The binder, a nanobody, covers a surface made mostly of strands on a DUF2963 domain-containing protein from Candidatus Phytoplasma solani. Aromatic side chains lie there among polar and charged ones.

Target: MVRPLKTINNQRRIKKMQKAKEYQTINYQSDGKTINFIEEFDPSTDKPVKTTFYQSDGTTVDYISEFDPSTRKIVKVTNFQQDGTTVDSISDFDPSTGKKVKTINYRSDGTIIDIFNF

Starting nanobody: QVQLQESGGGLVQPGGSLRLSCAASGRTGGYNSSGWFRQAPGKGREFVASIRRSGGGTDYTDSVKGRFTISRDNAKNTMYLQMNNLKPEDTATYYCARWAMYGGIVEEDDVDHWGQGTQVTVSS

The two are predicted to dock like this:
Amino acid sequence: MVRPLKTINNQRRIKKMQKAKEYQTINYQSDGKTINFIEEFDPSTDKPVKTTFYQSDGTTVDYISEFDPSTRKIVKVTNFQQDGTTVDSISDFDPSTGKKVKTINYRSDGTIIDIFNF
Amino acid sequence: QVQLQESGGGLVQPGGSLRLSCAASGRTGGYNSSGWFRQAPGKGREFVASIRRSGGGTDYTDSVKGRFTISRDNAKNTMYLQMNNLKPEDTATYYCARWAMYGGIVEEDDVDHWGQGTQVTVSS
Repeated sequence: MVRPLKTINNQRRIKKMQKAKEYQTINYQSDGKTINFIEEFDPSTDKPVKTTFYQSDGTTVDYISEFDPSTRKIVKVTNFQQDGTTVDSISDFDPSTGKKVKTINYRSDGTIIDIFNF
Repeated sequence: QVQLQESGGGLVQPGGSLRLSCAASGRTGGYNSSGWFRQAPGKGREFVASIRRSGGGTDYTDSVKGRFTISRDNAKNTMYLQMNNLKPEDTATYYCARWAMYGGIVEEDDVDHWGQGTQVTVSS
């Protein structure tokens, strides 16, 4: 089965097909050069699994969204602090509805600030 | 708990400008996006504009593109909406909002936190 090509305001691309046979699509900021976000697809199912959003510099991670491949609903969001590596918060979502269920907020040292249940 | 407080609304003639501010106090986790919704009398709240916490990605509803500009000042924990060339159809209560991201246009039900609202009235 040939992997489908997905285009969203960008040229069709297959960035990395040999090792993991993953599809990626890159969305750019208005300058057409700086990365806004990258979508990754599961090549065995052709469903979205992960979107990485970048800060305005186009290189530092802002947050990552993960998706349930069967429902296509968001299931997890990891927000990072300004450094792009230290976790600021993690939110979990109901895979059947896509609604937020829980958020854990962290200090820079990894200890929990608070927990919100929805 | 986060509290969101809008300011800068008022009465303005068609073609005029206003700048709305949304000051945030306290802390909520799980947000990476913020923006503005508006509600005209007898209607639901509709999306106007969004900006990511990092300041990079912005989005706008079609009717305000080219006239409204959303921005942030991270040092002041404040978000702004510059509204130029205002029209009578822009008359509404404007709410600031925060949410966890979904790509693209966000709906009212996806919002985690709302401000109190500020009135913008555009009339001759």

Numbering runs sequentially along each chain, without an antibody scheme. Every structure and binding effect here is computed, not measured. Each candidate makes replacements in the incumbent, the best nanobody so far, and they carry forward only if it takes over.

## Candidate 1

Q: Does R52K/Y102L compromise predicted recognition of the target?

A: Yes, severely. Binder Arg52, in CDR2, hydrogen-bonds to target Asn36 and the Tyr54 backbone and rests against Phe53 and Tyr63. Binder Tyr102, in CDR3, touches target Ile74. The candidate has no reliable pose, and neither replacement can be singled out.

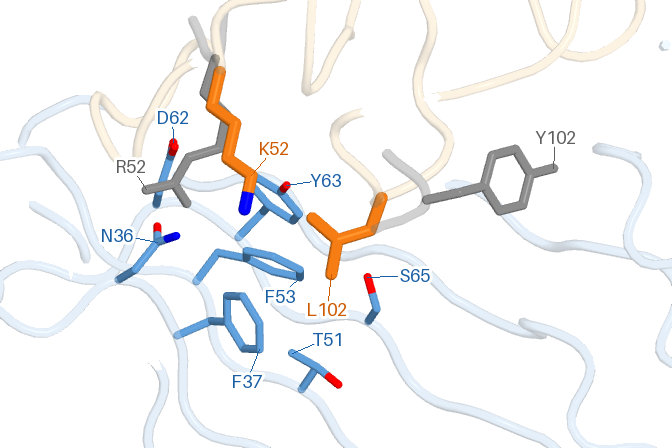
R52K/Y102L overlaid on the earlier pose near target Asn36, Phe53 and Tyr63, with old side chains gray, new ones orange and target residues blue. Dashes in these pictures mark polar contacts in a single prediction; the text goes by what most predictions agree on, which may be fewer bonds.

## Candidate 2

Q: Is predicted binding increased, decreased or unchanged by G103N?

A: Increased. Binder Gly103, in CDR3, has no steady partner, whereas asparagine reaches target Phe53, plausibly filling unused space. The binder's Gly29 backbone also gains hydrogen bonds to target Lys100 and Thr103. This becomes the incumbent.

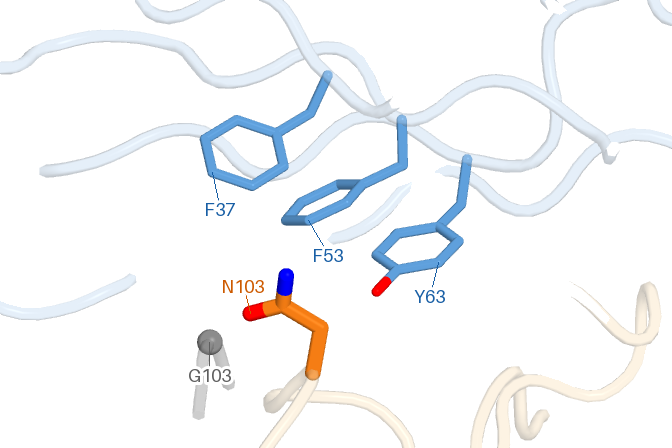
G103N with target Phe37, Phe53 and Tyr63.

## Candidate 3

Q: Is modelled binding gained or reduced with S54P?

A: Greatly reduced. Binder Ser54, in CDR2, touches target Gln55 and hydrogen-bonds to Asp62. Proline leaves the pose uncertain, perhaps because its ring restricts the loop's backbone.

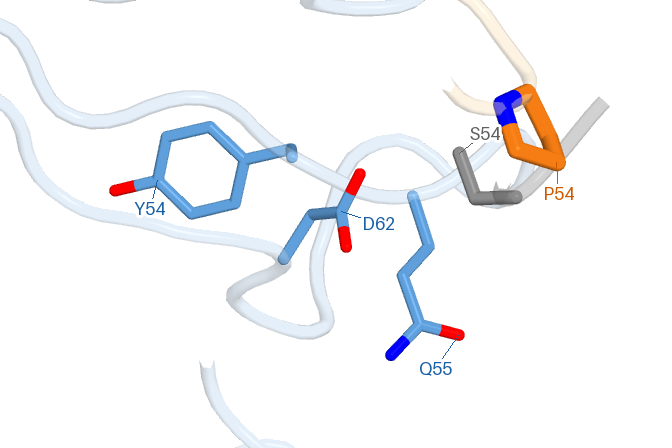
S54P with target Tyr54, Gln55 and Asp62.

## Candidate 4

Q: True or false: N32S would boost predicted affinity.

A: False; it goes down. Binder Asn32, in CDR1, lies against target Tyr63 and hydrogen-bonds to Asn79. Serine may be too short to do both, though no dependable pose confirms this.

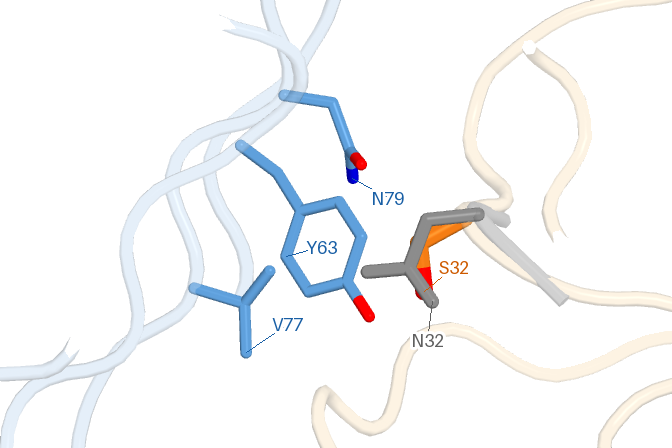
N32S with target Tyr63, Val77 and Asn79.

## Candidate 5

Q: Does D112N compromise modelled recognition?

A: Yes, badly. Binder Asp112, in CDR3, forms a salt bridge with target Lys100. Asparagine is similar in shape but neutral, and the pose becomes unreliable, suggesting that the charge matters.

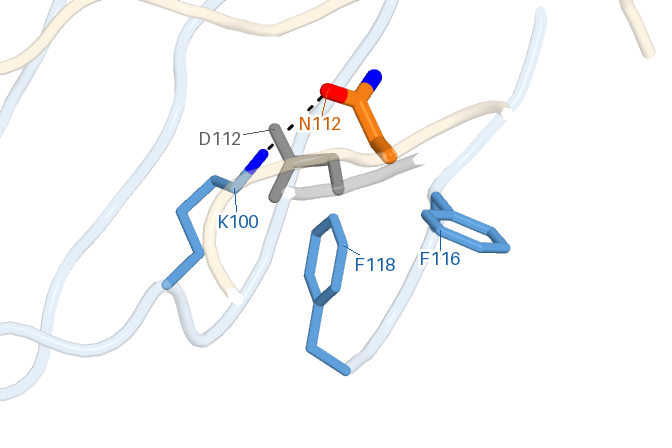
D112N with target Lys100, Phe116 and Phe118.

## Candidate 6

Q: How should we classify predicted binding with A100Y: increased, decreased or unchanged?

A: Decreased. Binder Ala100, in CDR3, only grazes target Val77 and Lys100. Tyrosine presses against both and hydrogen-bonds to target Ser89 and Ser91. But the pose shifts, and binder Gly29 and Asn32 lose their hydrogen bonds. The large ring may fit only by displacing the nanobody.

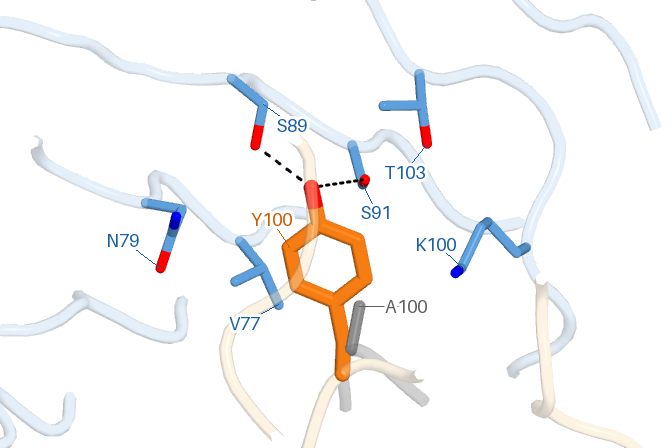
A100Y with target Val77, Ser89, Ser91 and Lys100.

## Candidate 7

Q: Is computed binding gained or reduced with G30I?

A: Sharply reduced. Binder Gly30, in CDR1, hydrogen-bonds through its backbone to target Lys100. Isoleucine yields no trustworthy pose; its branched side chain may crowd the loop or prevent a turn that glycine allows.

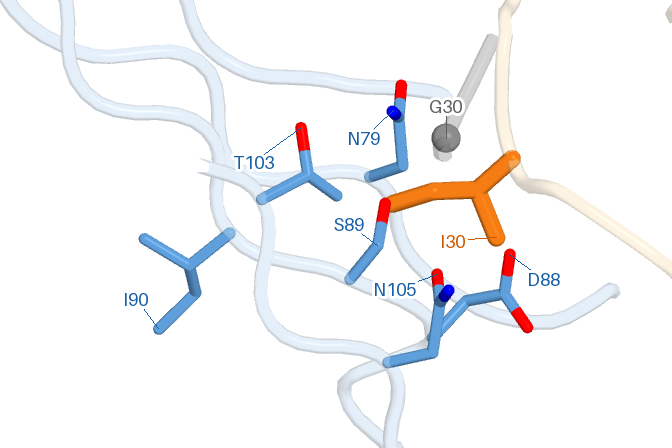
G30I overlaid on the earlier pose near target Ser89, Thr103 and Asn105.

## Candidate 8

Q: True or false: R52Q would raise predicted affinity.

A: False; it falls steeply. Binder Arg52 reaches target Asn36, Tyr63 and the Tyr54 backbone, while glutamine gives no settled pose. Since the candidate carrying positively charged lysine also fares poorly, arginine's reach and flat hydrogen-bonding tip may matter beyond charge.

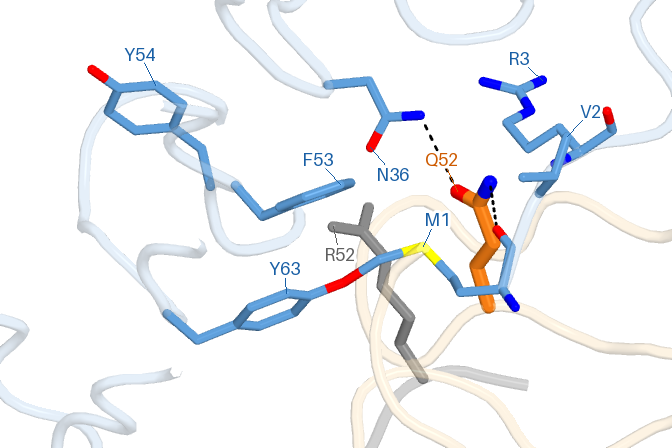
R52Q with target Asn36, Phe53, Tyr54 and Tyr63.

## Candidate 9

Q: Does R52Y/R53L compromise predicted recognition?

A: Yes, severely. Besides Arg52, the binder gives up Arg53, which forms salt bridges with target Asp62 and Asp88 and hydrogen-bonds to the Phe80 backbone. No convincing pose emerges. Uncharged side chains probably suit this acidic patch poorly, but their separate effects are unknown.

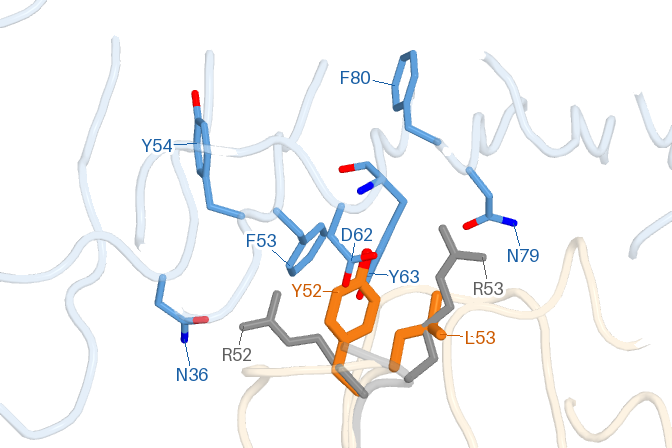
R52Y/R53L overlaid on the earlier pose near target Asn36, Asp62 and Phe80.

## Candidate 10

Q: Does A100L leave predicted binding increased, decreased or unchanged?

A: Increased. Where alanine only brushes the target, leucine settles against its Val77 and Phe93. Target Asp62 also switches its salt bridge from binder Arg53 to Arg52. Smaller and more flexible than tyrosine, leucine seems to fit this hydrophobic spot better. This becomes the incumbent.

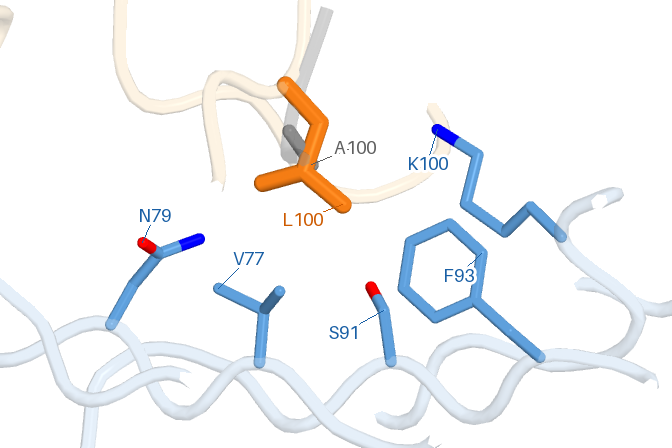
A100L with target Val77, Phe93 and Lys100.

## Candidate 11

Q: Is modelled binding gained or reduced with E108I?

A: Neither; it is about the same. At this CDR3 position neither glutamate nor isoleucine steadily touches the target, which probably explains the indifference. The incumbent stays.

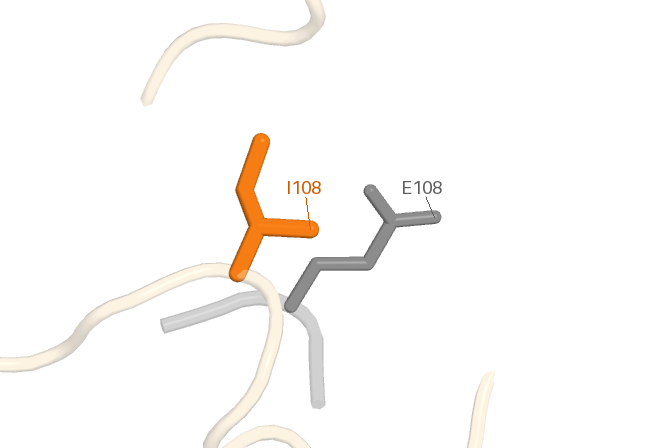
E108I, with no target residue close enough to draw.

## Candidate 12

Q: True or false: R27Y/G104D would boost computed affinity.

A: False; it drops. Binder Arg27, in CDR1, forms a salt bridge with target Asp114 and lies against Phe116. Tyrosine keeps the latter contact and hydrogen-bonds to target Asn105. In CDR3, Gly104 skims target Phe53 and Tyr63, whereas aspartate meets Phe37. The lost salt bridge or a charge beside an aromatic ring could be responsible.

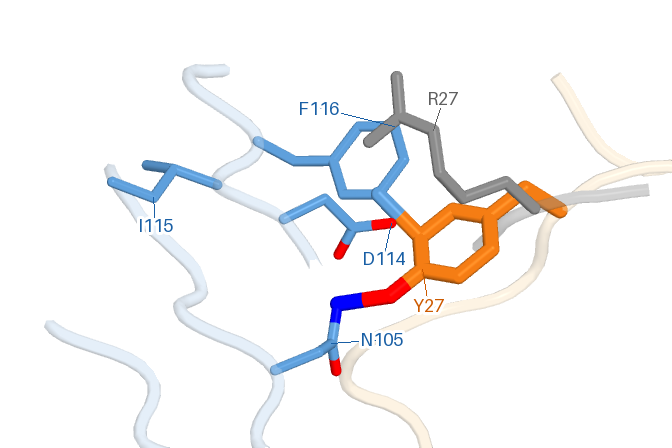
R27Y with target Asn105, Asp114 and Phe116.

## Candidate 13

Q: Does S54R compromise predicted recognition?

A: No, recognition improves. Serine's hydrogen bond to target Asp62 goes, but arginine keeps the Gln55 contact, reaches Gln81, hydrogen-bonds to the Phe80 backbone and forms a salt bridge with Asp88. A long, positive side chain appears to suit this acidic, polar patch. This becomes the incumbent.

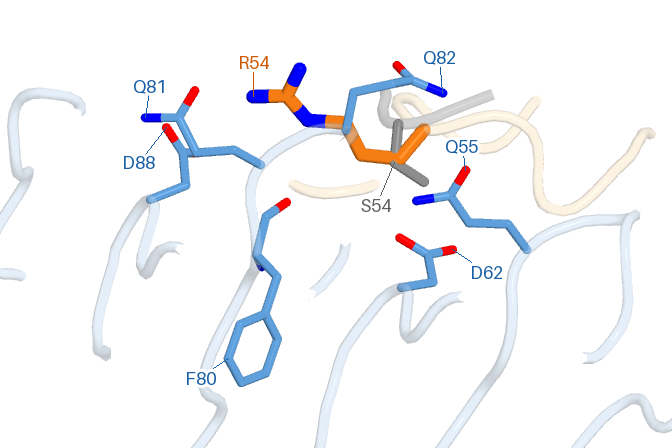
S54R with target Gln55, Phe80, Gln81 and Asp88.

## Candidate 14

Q: With G57R/W99M, is computed binding increased, decreased or unchanged?

A: Increased. Binder Gly57, in CDR2, hardly meets target Ser56. Arginine lies along target Gln29, Gln55 and Ser56 and hydrogen-bonds to the Tyr54 backbone and to Asn36, which binder Arg52 releases. Neither tryptophan nor methionine at CDR3 position 99 makes steady contact. The contacts point toward arginine, but its effect is not isolated. Both replacements enter the incumbent.

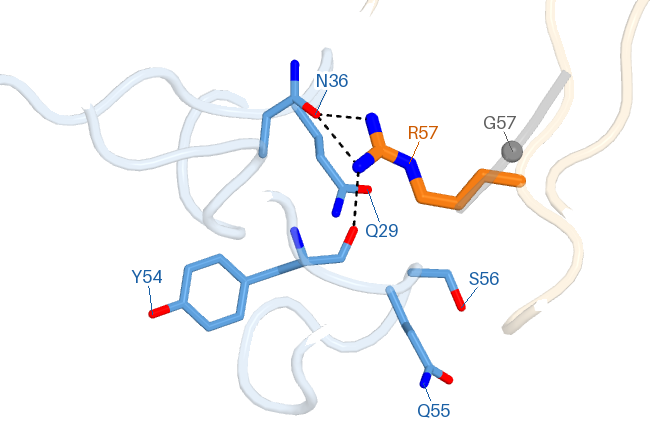
G57R with target Gln29, Asn36, Tyr54, Gln55 and Ser56.

## Candidate 15

Q: Is predicted binding gained or reduced with Y102L?

A: Neither; it holds about level. Leucine keeps tyrosine's backbone hydrogen bond to target Ser65 and its Ile74 contact, while trading Phe67 for Phe93. This points to R52K as the problem in candidate 1, although the background differs. The incumbent keeps tyrosine.

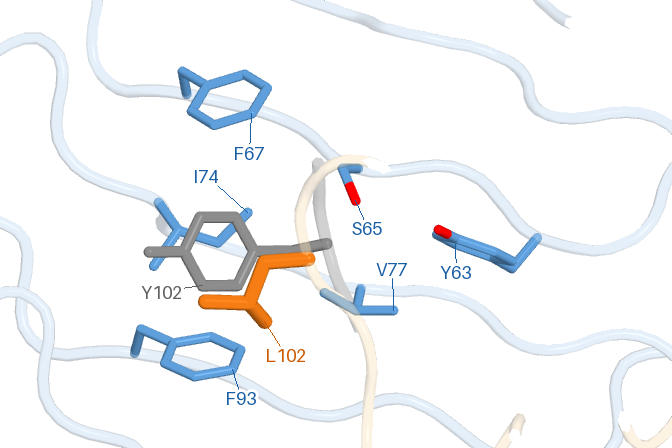
Y102L with target Ser65, Phe67, Ile74 and Phe93.

## Candidate 16

Q: True or false: M101Y would boost modelled affinity.

A: False; it falls sharply. Both methionine and tyrosine at this CDR3 position contact target Tyr63. However, backbone hydrogen bonds from binder Gly104 to target Tyr63 and from binder Gly30 to target Asn105 disappear, as does binder Arg57's bond to target Tyr54. The rigid ring may disturb the surrounding fit.

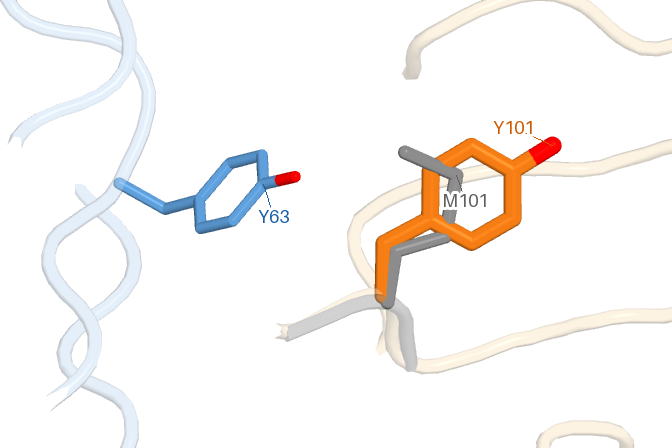
M101Y with target Tyr63.

## What the target wants

The best design is candidate 14, carrying S54R/G57R/W99M/A100L/G103N. It is predicted to bind far better than the start, with a confidently modelled interface.

Final nanobody: QVQLQESGGGLVQPGGSLRLSCAASGRTGGYNSSGWFRQAPGKGREFVASIRRRGGRTDYTDSVKGRFTISRDNAKNTMYLQMNNLKPEDTATYYCARMLMYNGIVEEDDVDHWGQGTQVTVSS

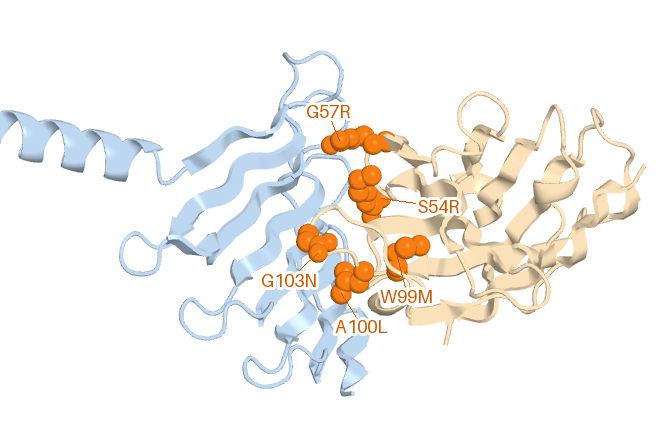
The final complex, with the target pale blue, the binder pale orange and changed side chains as orange spheres.

The predictions favor an arginine-rich CDR2: binder Arg52 opposite target Asp62, Arg53 and Arg54 opposite Asp88, and Arg57, introduced together with Met99, by Asn36. They also favor keeping binder Asp112 paired with target Lys100, Asn32 with target Asn79, and probably Arg27 with target Asp114.

In CDR3, they favor moderately sized hydrophobic side chains: binder Leu100 against target Val77 and Phe93, and Met101 against target Tyr63. Binder position 102 accepts tyrosine or leucine, and 108 glutamate or isoleucine. Asparagine beats glycine at 103, although its contact with target Phe53 is not evident in the final model.

They argue against tyrosine at binder positions 100 and 101, proline at 54, isoleucine in place of Gly30, and giving up Arg52 or the charge on Asp112.